# Swaps in a minibinder against a cAMP-binding domain

The target is a Bacteroidota cAMP-binding domain of CRP or of a regulatory subunit of cAMP-dependent protein kinases.

Target sequence: MNHQQTLNRALKGIGDFSQQQSALIGEHCAFLKVNKQETLLAAGQVCNAFLFLLTGACYQFRKTDADPNIIDLHLAGDCVVNQLSFISQQPSNETIAAYENSELLVLTIQSLHRLIALSPAFLQLAKLLQVSTLRAEFYDNAMTPAEKYHRVLDDKPQLIQIFPLKYIASYLKITPETLSRVRAAI

Starting binder sequence: EELYASLTLYPDPDDPLRVEAYRRDDGTFVVEIYDGDGEFLAKINPDNEEEANQLLKYIAALYARAELQ

Backbone model:
């Protein structure tokens, strides 16, 4: 498995990095292997790293008495981070955990600072801190449930193969019953 | 393109960085980074103006410790 190739996919669209610069990012990462359901960031802890998901699946959520409230769902090639906690260096309100056995590259905030000290070109990594517009749109109710589901099919079709219907519905900010109806109509 | 926001950072007291946000004529945005001599170092293409503004804040926060002294 070529971790550098997967890292390069995660960096696509973030900035213009030379081959040497992309290699330096990889060299500043630590490899991490986690089992299914292991916690990567617990609520109440500070998020101090970018997590580049190489294999497996992760999810970011808030615990409830029942099913978790899903903040985000992640597949290989994604960068996983709690942006607010990383930027502020204050405790996160959300948990990040592995949904499947997963392998990650970990770029700590300290390693990010060392990269920036080597070259200001690594400031391009700040783009990883922006919150996905898709997450914001799901909260805004500007989209119908069918539009939300089709957006997932267009952008990340593998999410529906990996995550259970309840997690997908929570991610889309609709009920499982509504999602079931939308899927049946397709 | 039209400059609408900027900041200057001093990661090295002798070698400032300029971070500049522009609106392009096509309605898109770019954040560009220059050294103290005006040489282009890097750019970031935010998806909208709010992301451009957030990028300036994030970059400033990353350098806040360098300006404490």
């Amino acid at each position: 498995m070529n971790h550098q190739q997967t890292l390069n996919r995660a960096l696509k669209g973030i900035g213009d990095f030379s081959q040497q610069q992309s290699a330096l990012i990889g060299e500043h990462c630590a490899f991490l292997k986690v089992n299914k359901q292991e916690t990567l960031l617990a609520a109440g802890q500070v998020c101090n790293a970018f997590l580049f998901l190489l294999t497996g699946a992760c999810y970011q959520f808030r615990k409830t008495d029942a099913d978790p409230n899903i903040i985000d769902l992640h597949l290989a090639g994604d960068c996983v981070v709690n942006q607010l906690s990383f930027i502020s260096q204050q405790p996160s309100n959300e948990t990040i955990a592995a949904y499947e056995n997963s392998e990650l590259l970990v770029l700590t905030i300290q390693s990010l600072h060392r990269l920036i000290a080597l070259s200001p070109a690594f400031l391009q990594l700040a783009k990883l801190l922006q919150v996905s517009t898709l997450r914001a749109e799901f909260y805004d109710n500007a989209m119908t449930p069918a539009e939300k589901y089709h957006r997932v099919l267009d952008d990340k079709p593998q999410l529906i193969q990996i995550f259970p219907l309840k997690y997908i519905a929570s991610y889309l900010k609709i009920t499982p019953e509504t999602l079931s109806r939308v899927r049946a109509a397709i | 393109e039209e400059l609408y926001a900027s900041l200057t950072l001093y990661p090295d007291p002798d070698d400032p960085l300029r971070v500049e946000a522009y609106r392009r004529d096509d309605g898109t945005f770019v954040v560009e980074i220059y050294d103290g001599d005006g040489e282009f170092l890097a750019k970031i293409n935010p998806d909208n103006e709010e992301e451009a503004n957030q990028l300036l804040k994030y970059i400033a926060a990353l350098y806040a410790r360098a300006e404490l002294q």

All structures and outcomes here come from comparing computed predictions, not from measurements.

## p.Gln54Asp and p.Ala66Tyr

Q: In which direction do the binder swaps p.Gln54Asp and p.Ala66Tyr shift predicted affinity?

A: Upward, and both are kept. On the binder's helix, Tyr66 reaches target His113, where alanine had no steady contact. Asp54 gives up a faint touch on target Gln130. The larger ring plausibly helps, though neither swap is tested alone.

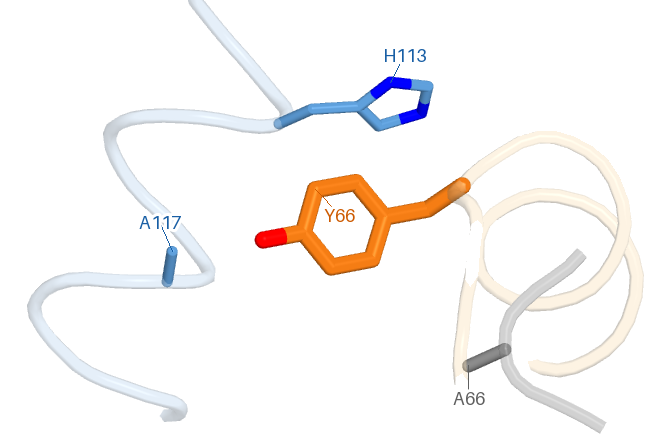
p.Ala66Tyr near target His113 and Ala117, with the old side chain gray, the new orange and target residues blue. These views use one predicted model apiece and draw its polar contacts as dashes; the text goes by what most predictions agree on, which may be fewer bonds.

## p.Arg65Lys

Q: True or false: p.Arg65Lys boosts predicted affinity over the best design so far.

A: False; it stays about level, and Arg65 remains. This helix arginine hydrogen-bonds to the backbone of target Ile87 and Ser88. Lysine, also long and positive, keeps the Ser88 bond, which may suffice.

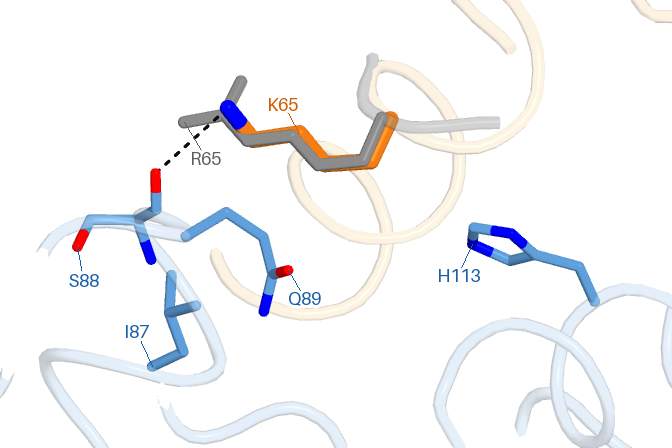
p.Arg65Lys near target Ile87, Ser88 and Gln89.

## p.Ile44Trp and p.Glu51His

Q: Is the mutant with p.Ile44Trp and p.Glu51His a downgrade from the best design so far?

A: Yes, a large predicted downgrade, and it is dropped. Binder Ile44, on strand 4, rests against target Gln124 and Lys127, and binder Glu51 against target Gln130. The mutant cannot be placed reliably, so crowding by tryptophan is only a guess.

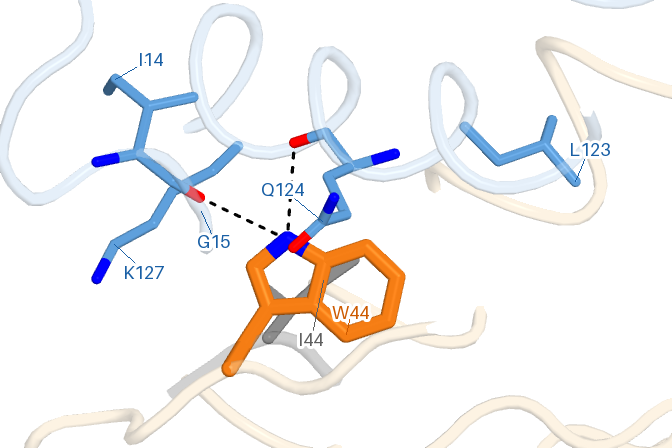
p.Ile44Trp near target Gln124 and Lys127.

## p.Asp47Arg and p.Ile59Met

Q: Is modelled binding stronger or weaker with p.Asp47Arg and p.Ile59Met?

A: Weaker, so neither is kept. In a binder loop, Arg47 puts positive charge near target Lys127, which aspartate only brushed. Binder Met59 meets target Leu123 as isoleucine did. Repulsion is a plausible cause, though binder Glu51 also loses target Gln130.

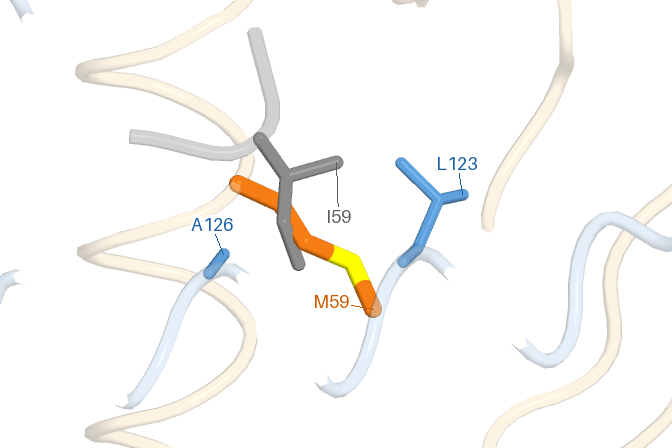
p.Ile59Met near target Leu123 and Ala126.

## p.Lys43Asn and p.Ile44Arg

Q: Do p.Lys43Asn and p.Ile44Arg push expected affinity up or down?

A: Far down, and both are discarded. Binder Lys43 only grazes target Gln124, whereas Ile44 lies against target Gln124 and Lys127. Again no reliable complex emerges, suggesting that position 44 needs a compact hydrophobic side chain, although both its replacements come with another swap.

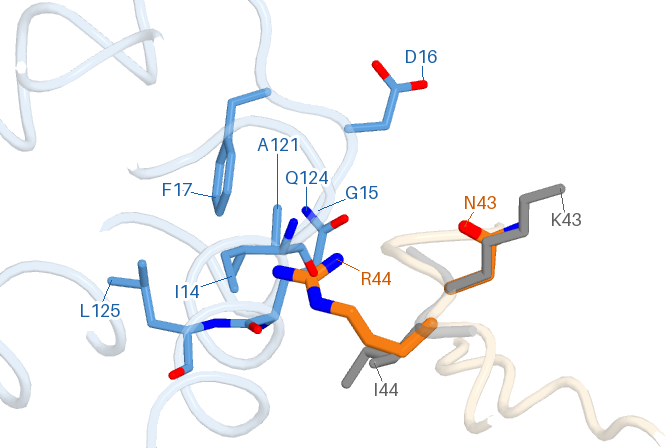
p.Ile44Arg and p.Lys43Asn near target Ile14, Asp16 and Gln124.

## p.Pro46Val and p.Leu62Phe

Q: Which way does predicted affinity move with p.Pro46Val and p.Leu62Phe?

A: Downward; neither stays. Binder Leu62 sits against target Leu112 and Ala126, while Phe62 meets target Ile116 instead, and binder Leu55 loses target Lys127. The ring may fit poorly in leucine's place. Loop position 46 makes only marginal contact either way.

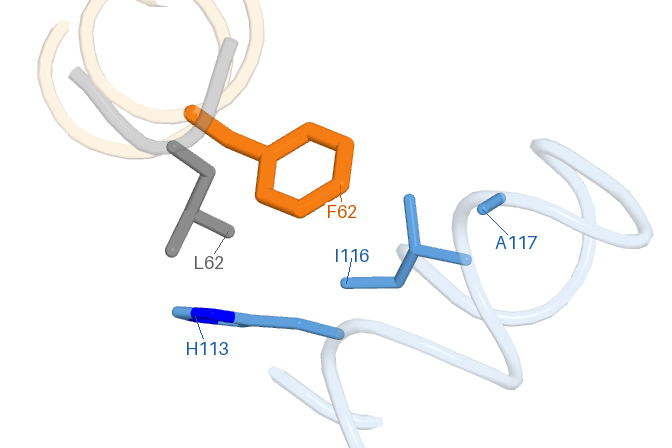
p.Leu62Phe near target His113, Ile116 and Ala117.

## p.Glu39Val and p.Ala42Gly

Q: True or false: p.Glu39Val with p.Ala42Gly raises computed affinity.

A: True, by a large margin, and both carry forward. Loop position 39 has no lasting contact either way. On strand 4, Gly42 sheds alanine's packing against target Ala121 and Gln124, but the backbone of binder Lys43 gains a hydrogen bond to Gln124. Removing the methyl group may let the strand settle closer. Binder Tyr66 also gains target Ile116 and Ala117, although two backbone hydrogen bonds disappear elsewhere.

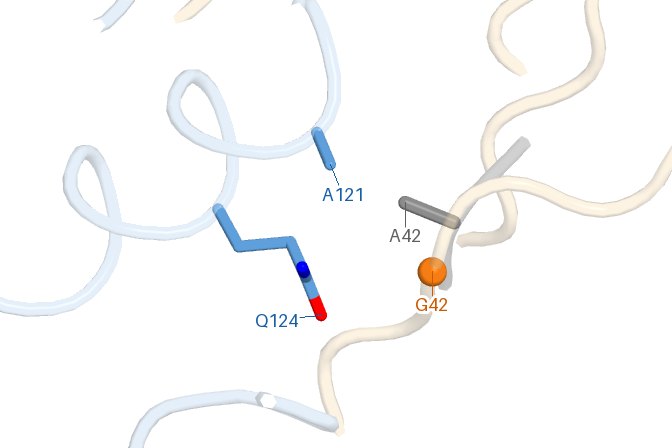
p.Ala42Gly near target Ala121 and Gln124.

## p.Glu1Met, p.Lys43Arg and p.Leu55Gln

Q: Should p.Glu1Met, p.Lys43Arg and p.Leu55Gln together count as a downgrade?

A: No, they are a predicted upgrade, and all are kept. Binder Leu55 lay against target Ala126 and Lys127. Gln55 still touches Lys127 and adds hydrogen bonds to its backbone and to target Gln130, which may explain the gain. Binder Arg43 keeps lysine's backbone bonds to target Asp16 and Gln124, and position 1 remains unengaged.

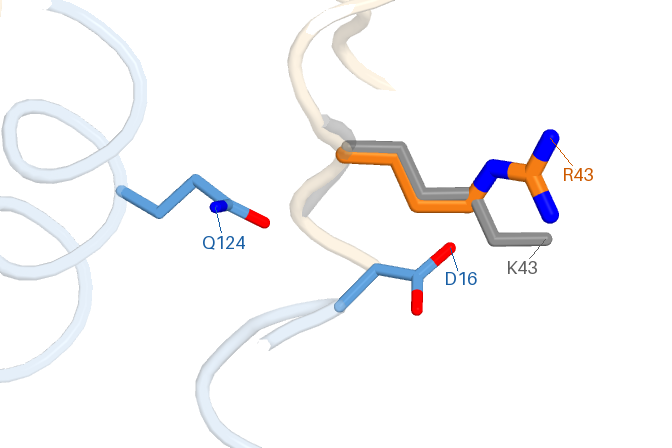
p.Lys43Arg near target Asp16 and Gln124.

## p.Tyr63Phe

Q: Which word fits modelled binding after p.Tyr63Phe: stronger or weaker?

A: Stronger, making this the best design so far. Either ring at this helix position leans on target Leu123, so the contacts do not explain the gain. Losing the hydroxyl may suit that nonpolar neighbor.

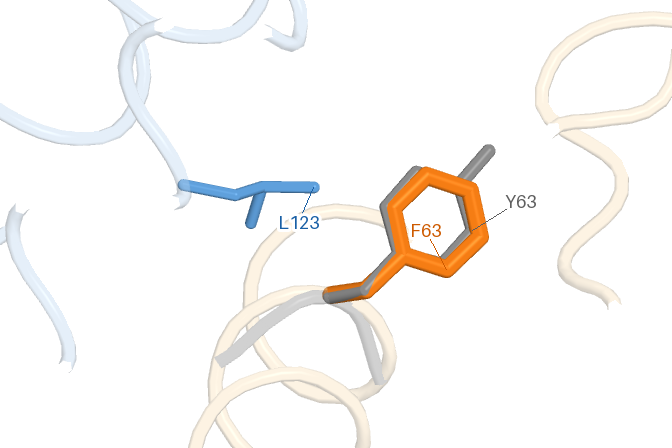
p.Tyr63Phe near target Leu123.

## p.Glu51Ser and p.Phe63Pro

Q: Would you expect p.Glu51Ser and p.Phe63Pro to send affinity up or down?

A: Far down in the prediction, and both are dropped. Binder Ser51 lacks glutamate's salt bridge to target Lys127. Pro63 still touches target Leu123, but proline may distort the binder's helix. The binder shifts, and its Asp54 and Gln55 lose hydrogen bonds to target Gln130.

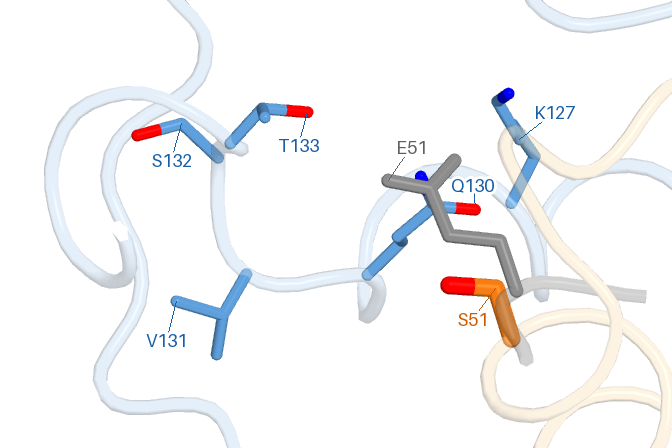
p.Glu51Ser near target Lys127 and Gln130.

## p.Asn45Asp and p.Leu62Val

Q: Predict how p.Asn45Asp and p.Leu62Val shift affinity.

A: Expected affinity drops sharply, so neither is kept. Binder Leu62 nestles among target Phe86, Leu112, Ala126 and Leu129, while Val62 rests on target Leu123 instead. Valine is probably too short for that hydrophobic pocket. Loop position 45 skims target Lys127 before and after.

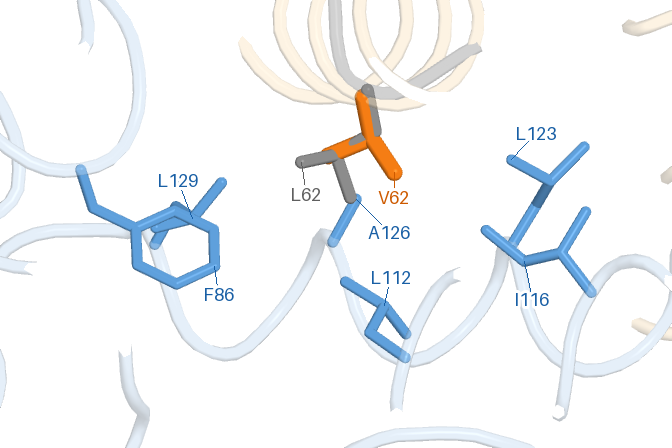
p.Leu62Val near target Phe86, Leu112, Leu123 and Leu129.

## p.Pro46Leu

Q: True or false: p.Pro46Leu improves predicted affinity.

A: False; it is about unchanged, and Pro46 stays. Leucine presses against target Lys127, which the loop proline scarcely reaches. Two hydrogen bonds appear elsewhere, but binder Glu51 loses its salt bridge to that lysine, so gains and losses may cancel.

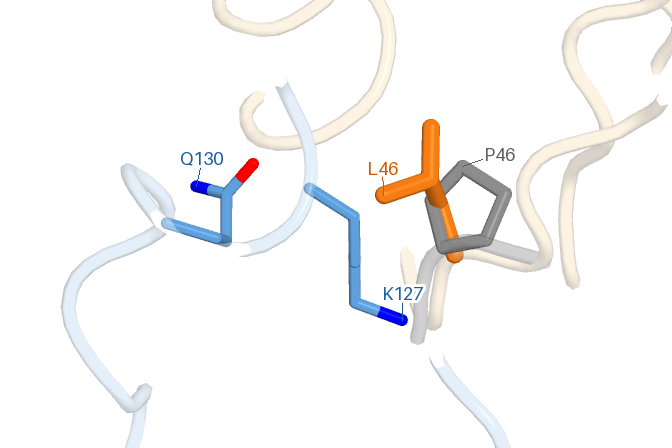
p.Pro46Leu near target Lys127 and Gln130.

## p.Lys57Arg and p.Leu62Val

Q: Is p.Lys57Arg with p.Leu62Val a step down from the best design so far?

A: Yes, a large predicted one, and both are discarded. Binder position 57 holds no steady contact with either side chain. Val62 reaches target Leu112 and Leu123 but loses leucine's packing with Phe86, Ala126 and Leu129, again suggesting an underfilled pocket.

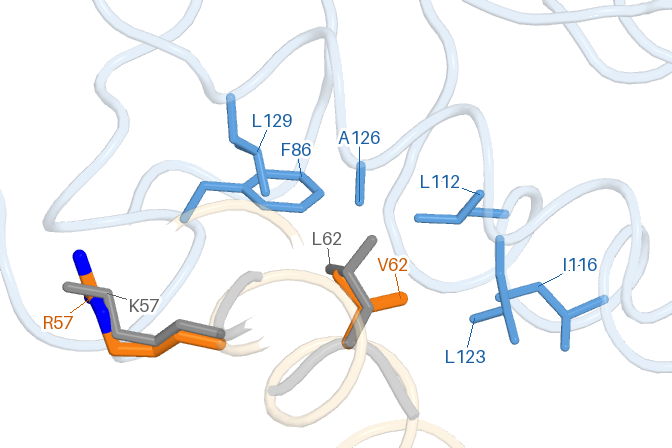
p.Leu62Val and p.Lys57Arg, shown with target Phe86, Leu112 and Leu123.

## p.Glu50Arg and p.Glu51Gln

Q: Do p.Glu50Arg and p.Glu51Gln make computed binding stronger or weaker?

A: Neither; it is about equal, and both glutamates stay. On the binder's helix, Gln51 keeps contact with target Gln130 and trades the salt bridge with target Lys127 for a possibly compensating hydrogen bond to Thr133. Binder Arg50 adds only a glancing touch on target Asp140.

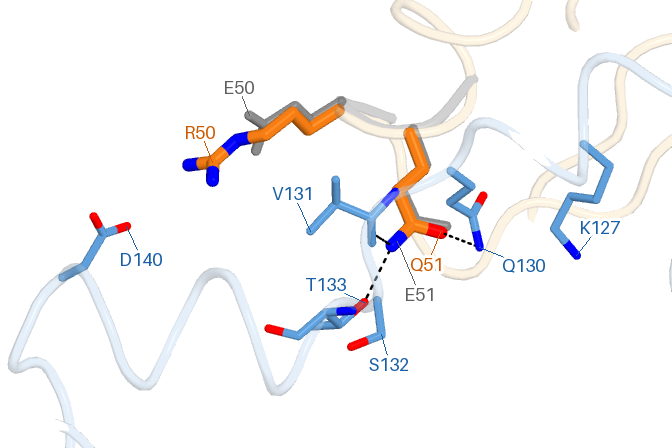
p.Glu51Gln and p.Glu50Arg near target Lys127, Thr133 and Asp140.

## p.Asn45Asp, p.Ala61Ile and p.Leu62Val

Q: In your view, do p.Asn45Asp, p.Ala61Ile and p.Leu62Val move predicted affinity up or down?

A: Down, and none is kept. Binder Val62 only brushes the pocket leucine filled, Asp45 stays marginal, and Ile61 firms up contact with target Ile87. The loss is smaller than with p.Asn45Asp and p.Leu62Val alone, so Ile61 may partly compensate.

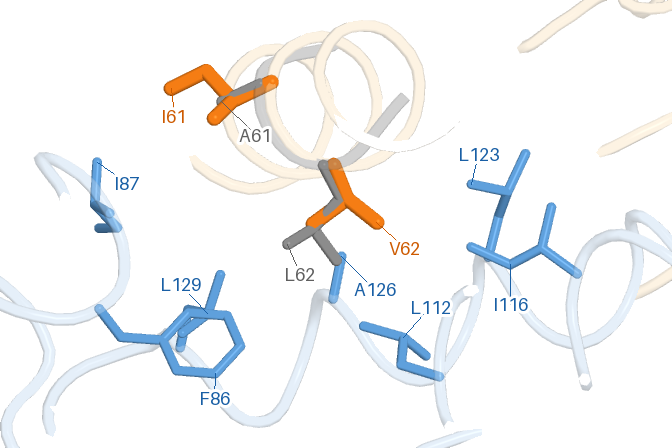
p.Leu62Val and p.Ala61Ile near target Phe86, Ile87 and Leu112.

## p.Ala61Ile

Q: In which direction does p.Ala61Ile alone shift expected affinity?

A: Neither, and Ala61 remains. Isoleucine rests on target Ile87, which alanine hardly reaches, but neighboring binder Leu62 loses target Phe86. One hydrophobic contact seems to replace another.

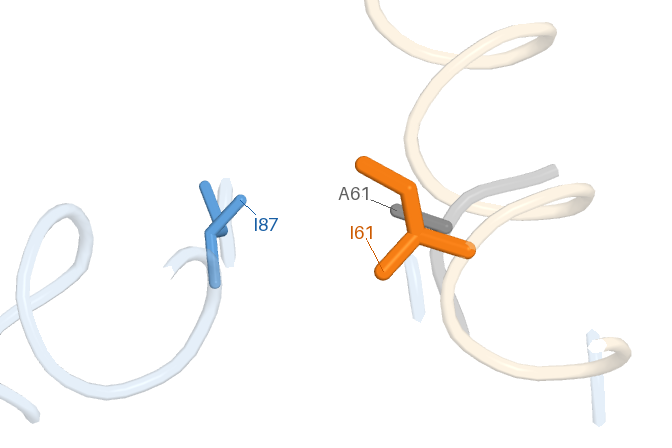
p.Ala61Ile near target Ile87.

## p.Arg65Phe

Q: True or false: p.Arg65Phe lifts modelled affinity.

A: False; it falls, and Arg65 stays. Arginine hydrogen-bonds to the backbone of target Ser88 and lies against Gln89. Phenylalanine meets target Ile109 and His113 instead, and several other binder contacts vanish. Since lysine kept the Ser88 bond and was tolerated, this position probably needs a hydrogen-bond donor.

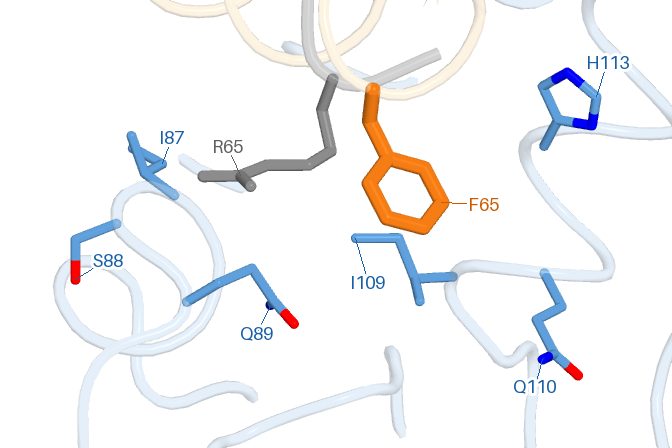
p.Arg65Phe near target Ser88, Ile109 and His113.

## What the target wants

The best design overall, predicted to bind far better than the start, is: MELYASLTLYPDPDDPLRVEAYRRDDGTFVVEIYDGDGVFLGRINPDNEEEANDQLKYIAALFARYELQ

It carries p.Glu1Met, p.Glu39Val, p.Ala42Gly, p.Lys43Arg, p.Gln54Asp, p.Leu55Gln, p.Tyr63Phe and p.Ala66Tyr.

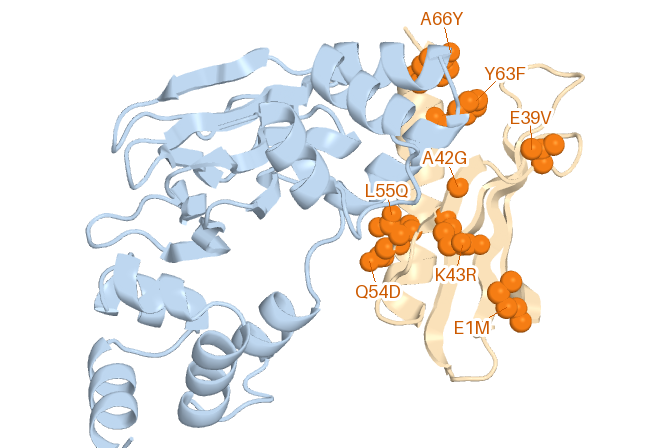
The final complex, with the target pale blue, the binder pale orange and side chains that differ from the start as orange spheres.

The predictions favor a hydrophobic face on the binder's helix: Leu62 among target Phe86, Leu112, Ala126 and Leu129; Ile59 and Phe63 on target Leu123; and Tyr66 over target His113, Ile116 and Ala117. They favor polar side chains at its edges, with binder Glu51, Asp54 and Gln55 engaging target Lys127 or Gln130, and a long donor at binder position 65 reaching target Ser88. On strand 4, they favor tiny Gly42 and compact Ile44, flanking a backbone hydrogen bond to target Gln124.

The predictions disfavor phenylalanine at binder position 65. On the less certain evidence of combined swaps, they also disfavor valine or phenylalanine at 62, tryptophan or arginine at 44, proline at 63, and a positive charge at 47 beside target Lys127.